# Editing a minibinder against a MarR family regulator

The target was a MarR family winged helix-turn-helix transcriptional regulator from Sciscionella.

Target sequence: MPGKADTRELTQAASAMAYALTRGRIHERMAESCGVRLERASAALLRTLANAGTPMRTSDLAELLLVRPPHVTRQVTRLAEEGLVERAAHGSDRRANLVHITRKGRNVVTKLDAATHAWLETVLHEVPAEDVRAAARVMRAVAEGCES

Starting binder: SEDREFRRFLFNLQLRLLMADLQNGDTSSIKSVITSLSKAFGLSLKETAELLAKDAERFIKRQEEQDDDLGWDPELIRRKISEEAEQAEEEERQ

Modelled complex:
């Protein structure tokens, strides 16, 4: 039966994992592993455009990502400099700041996503399968306890 | 009695997982996080949303101090969280 020291270790491990998932260091390692030089904010914007499949206004990107509009403009500029997105103005009458992802940009998103999958397999490679299954059982038990 | 440390752990874990989703432009989990935390803490959906928004703002400040700025707008995040809480309240009435 787990004691208080065991549950403390579990909560510390879960917190460390959540912290790692929210830190830019994970993104930097994924980008490095697949040869992509892109900061996390730019990658998030690029993924959003890839998922949309159509050009988007910078104001719509800001609202969807819950970020300040000047931040979007800065990231679009950086992405355009790398050829990952293109700006388009749809006539002077609309004054639209549309942004669309290029084929090169889609390739970068694909590389980053593949690196993420490969990373998990690599870090778990040295972990016995029994331990992975036990961890999954523990996580399910915690999740089920939250819903009771 | 329930472990106060476990409740704190649960809230912090859910917040961090939510912020990770938001980093990827994924807001789909906000409603379920609010609902789960509301049940776990015995708080209204509105009270839970207010706490979540406050802690999200604190999280954003820490990231800005560490030069890991994603450009998040705390007002937009608070509004989105509030909207999802209102939607959850409407769904409970039906």

All structures and binding effects described here were computed, not measured.

## The first helix and the loop beside target R68

The first mutant, E5->Q + M19->Q + G71->Y, had far weaker predicted binding than the starting design, which remained the working design. No reliable complex emerged. Originally, binder E5 had no steady contact, M19 grazed target T22, and G71, in the loop between helices 3 and 4, hydrogen-bonded backbone to backbone with target R68. So close an approach may leave no room for a ring.

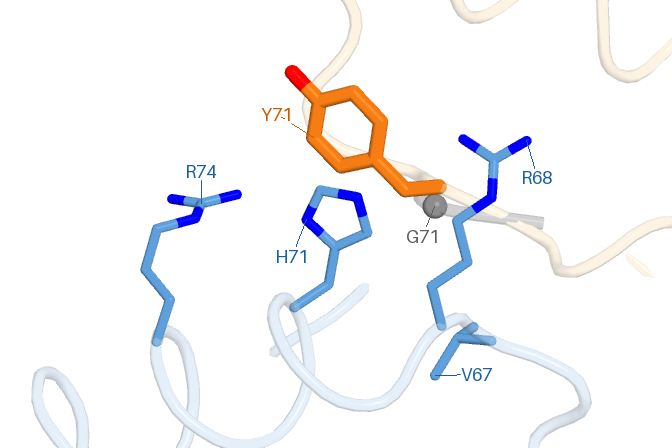
G71->Y near target V67, R68 and H71, with the old side chain gray, the new one orange and target residues blue. Dashes in these pictures mark polar contacts in a single prediction; a bond that most other predictions lack is treated as absent in the text.

With L22->A + N24->H + L76->F, predicted binding was also much weaker, and the binder's placement uncertain. Both leucines had rested against target L66, while N24 hydrogen-bonded to target R47. Shrinking one leucine and enlarging the other may have spoiled their shared hydrophobic fit.

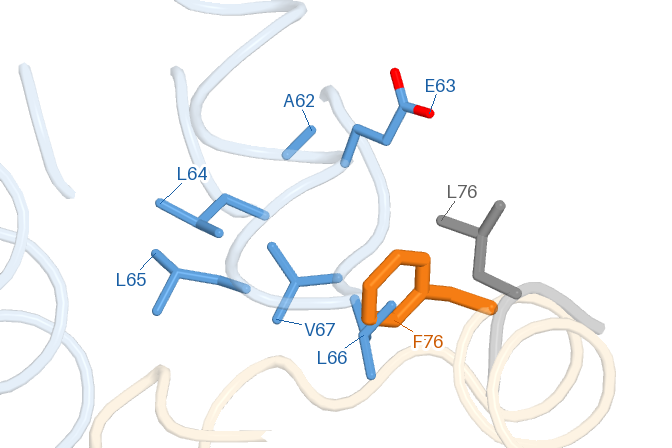
L76->F, overlaid on the earlier pose, near target A62, E63 and L66.

Q23->W + G71->H + P74->E sharply weakened predicted binding, leaving no trustworthy pose. Binder Q23 had hydrogen-bonded to target R40, and P74 had only brushed target R68. Crowding at position 23 or 71 was plausible, though neither edit was isolated.

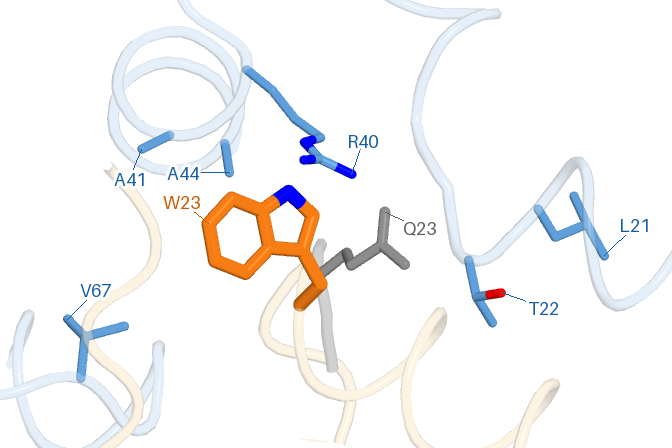
Q23->W near target L21, T22 and R40.

M19->L + Q23->N + Q63->L was likewise predicted to bind far more weakly, with no dependable structure. The shorter asparagine might have fallen short of target R40, and leucine could not replace the hydrogen bond from Q63, on binder helix 3, to the backbone of target T22.

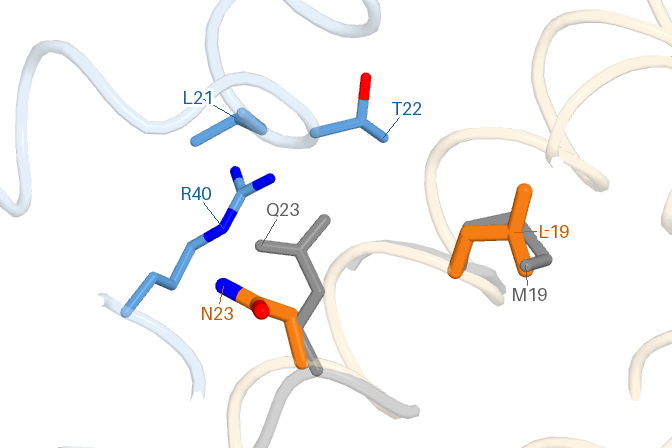
Q23->N and M19->L near target L21, T22 and R40.

## The loop and the fourth helix

L70->Q + W72->F + L76->K made predicted binding far stronger and became the working design. Both loop positions kept their backbone hydrogen bonds, to target H71 and R68 respectively. Binder Q70 still lay against target R40 but left A41, and the smaller ring at 72 moved from target L66 to V67.

On helix 4, binder K76 retained the contact with target L66, added A62 and formed a salt bridge with target E63. Lysine seemed to suit this boundary, offering hydrocarbon to the leucine and charge to the glutamate. Binder R79 also paired with that glutamate and T27 reached target L66, although binder Q63 lost its hydrogen bond and D68 its salt bridge to target R40. No single edit could take the credit.

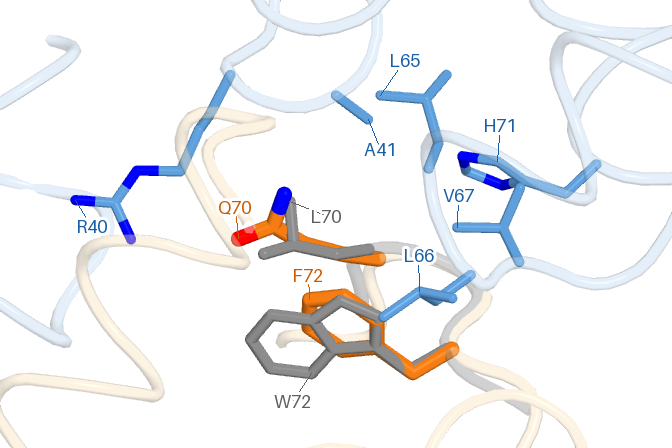
L70->Q and W72->F near target R40, L66, V67 and H71.

## The surface around target T22

F9->L + R16->F + F59->Q gave weaker predicted binding than the new working design. On helix 1, position 9 shifted from target T11 and A14 to R8 and Q12. Binder F16 kept the arginine's contacts with target A18 and Y19 but not its hydrogen bond to T22. On helix 3, binder Q59 lost the ring's contact with that same threonine, whose uncovering may have contributed.

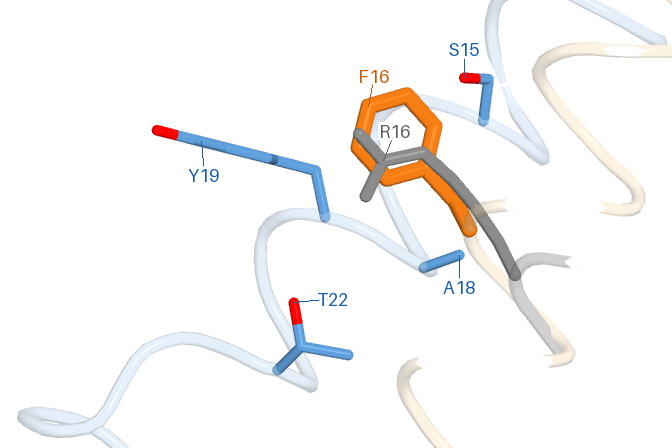
R16->F near target A18, Y19 and T22.

E2->D + R16->H + Q23->M strengthened predicted binding, and all three helix 1 edits joined the working design. Binder D2 preserved a salt bridge to target K4. H16 lay against target A18 and T22, giving up the hydrogen bond and the target Y19 contact. M23 stayed against target T22 and R40 without glutamine's hydrogen bonds, while binder N24 gained one to target R40. A flexible, nonpolar methionine plausibly suited the threonine methyl and the arginine stem.

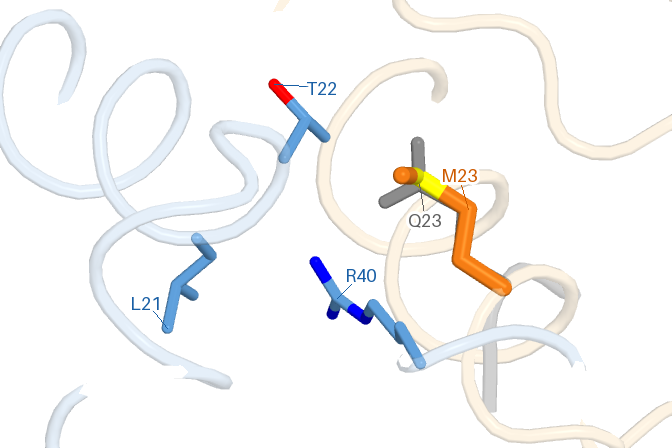
Q23->M near target L21, T22 and R40.

## Side chains facing target V67 and R40

For F59->H + F72->Q + R79->F, predicted binding was far weaker. Binder H59 only skimmed target T22, Q72 kept its backbone bond but left target V67, and F79 lost the salt bridge to target E63. Binder L22 and N24 also lost their partners, so nonpolar and polar losses probably added up.

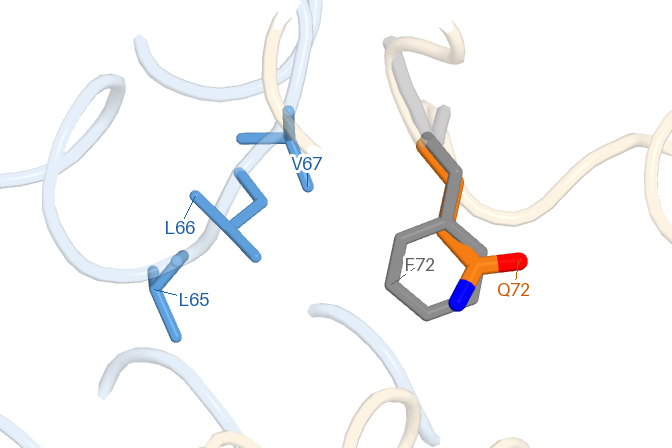
F72->Q near target L65, L66 and V67.

F6->D + N24->D + D26->S left predicted binding about the same and was not kept. Binder positions 6 and 26 had no steady contact before or after. D24 turned the hydrogen bond with target R40 into a salt bridge, without evident net benefit.

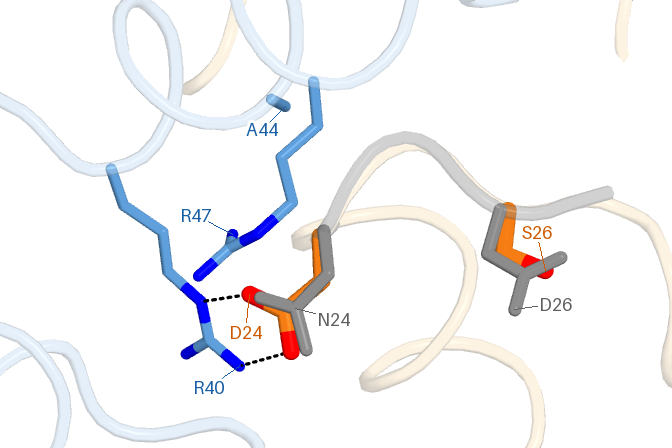
N24->D and D26->S near target R40, A44 and R47.

The mutant F6->Y + F9->Q + F72->Y was predicted to bind much more weakly. Binder Y6 scarcely reached the target, and Q9 lost the ring's fit against target T11 and A14. Y72 held its backbone bond but left target V67, perhaps because the added hydroxyl suited that nonpolar spot poorly. Binder H16, A20 and L22 also lost contacts.

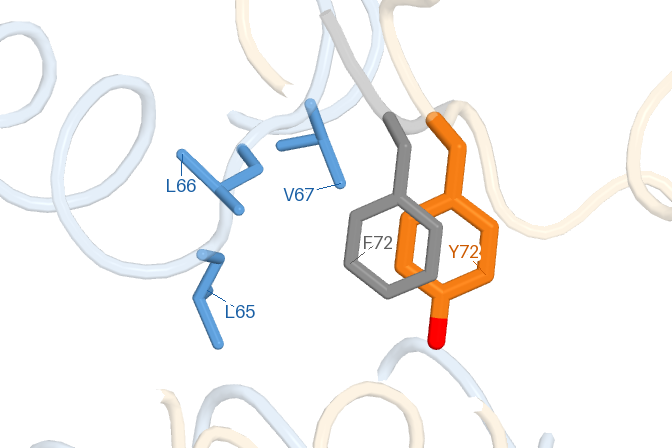
F72->Y near target L65, L66 and V67.

## The helices and loop around target L66

M23->W + N24->E + I77->R weakened predicted binding greatly, and the binder could not be placed reliably. I77, on binder helix 4, had touched target L66, where a charged replacement may have fitted badly. The larger residues at 23 and 24 could also have crowded target R40.

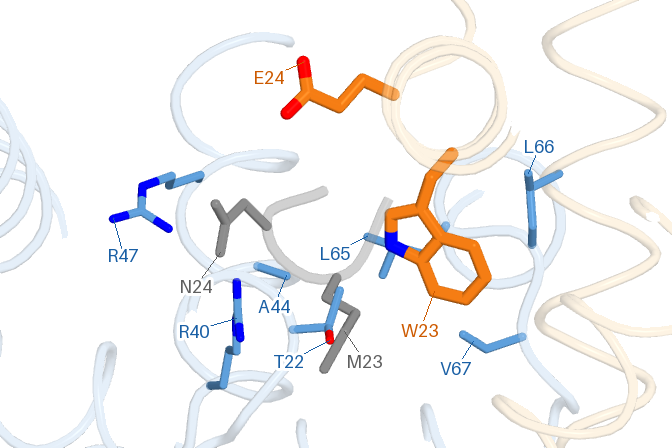
M23->W and N24->E, overlaid on the earlier pose, near target T22, R40 and R47.

After L13->Y + M23->H + I77->P, predicted binding was again far weaker, with no settled pose. The original residues had made nonpolar contacts: binder L13 with target A14, M23 with target T22 and R40, and I77 with target L66. Rings may have disturbed the first two sites, and proline may have distorted helix 4.

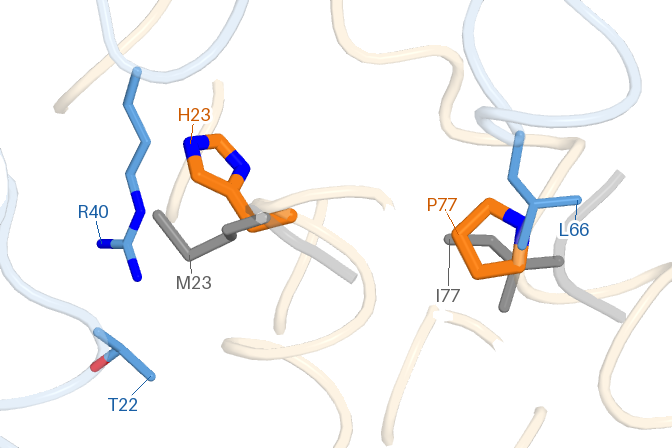
M23->H and I77->P, overlaid on the earlier pose, near target T22, R40 and L66.

F9->Q + N24->D + F72->L made little difference to predicted binding, so the working design stood. Binder Q9 merely brushed target T11 and S15, D24 formed a salt bridge with target R40, and L72 kept only its backbone bond. The contacts of binder 72 with target V67 and binder L22 with target L66 disappeared here too, so those losses alone could not explain the Q72 and Y72 mutants. Leucine's nonpolar character may have helped, or D24 may have compensated.

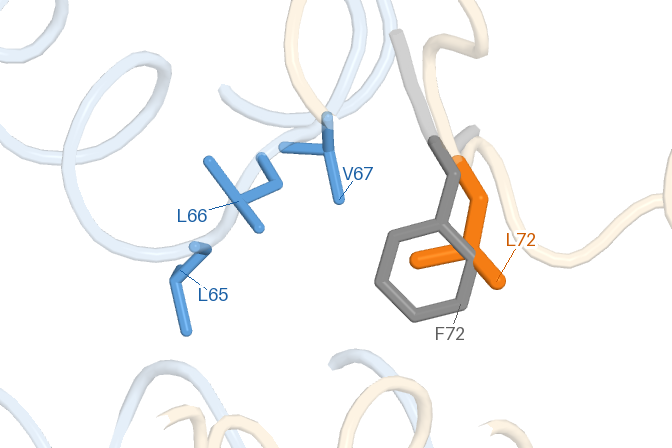
F72->L near target L65, L66 and V67.

A40->L + D73->V + I77->K produced much weaker predicted binding and no credible complex. Binder A40, on helix 2, had touched target C146, while loop residue D73 lay against target V67 and R68 and shared a backbone hydrogen bond with target L66. Added bulk, a reshaped loop or the charge at 77 could each have been responsible.

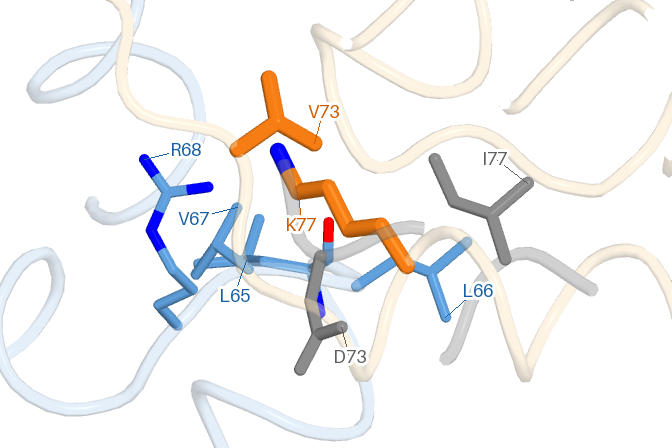
D73->V and I77->K, overlaid on the earlier pose, near target L66, V67 and R68.

With F59->Y + G71->W + K76->N, predicted binding was far weaker and the pose unresolved. Binder F59 had covered target T22, and G71 had bonded to the backbone of target R68. A ring again replaced that glycine, and the short, neutral N76 could not reproduce lysine's salt bridge to target E63. Either change might have sufficed.

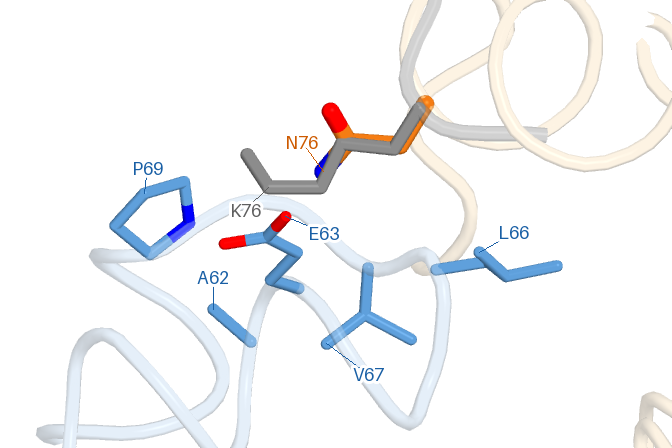
K76->N near target A62, E63 and L66.

## The whole interface

The best design carried E2->D + R16->H + Q23->M + L70->Q + W72->F + L76->K, and its predicted binding was far stronger than the starting design's, with a confidently modelled interface.

Final binder: SDDREFRRFLFNLQLHLLMADLMNGDTSSIKSVITSLSKAFGLSLKETAELLAKDAERFIKRQEEQDDDQGFDPEKIRRKISEEAEQAEEEERQ

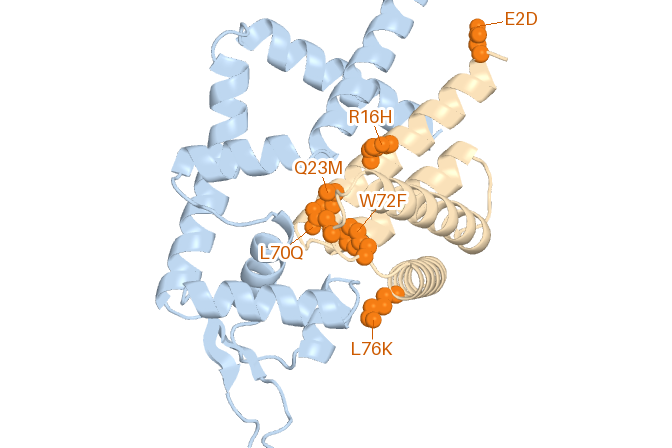
The final complex, with the target pale blue, the binder pale orange and side chains that differ from the start as orange spheres.

Because edits always came in groups, preferences at single positions remained inferences. The predictions favored a binder loop at 70 to 73 whose backbone bonded to target L66, R68 and H71, with glycine at 71 and phenylalanine, or possibly leucine, at 72. They favored hydrocarbon around target L66, from binder L22, I77 and the stems of K76 and K80, with positive charges at 76 and 79 facing target E63. Around target T22 they favored binder H16, a flexible nonpolar M23 and F59, with asparagine or aspartate at 24 for target R40.

The changes to avoid, all found only in mutants with weaker predicted binding, were rings at binder 23 or 71, glutamine or tyrosine at 72, a positive charge or proline at 77, and replacement of F59.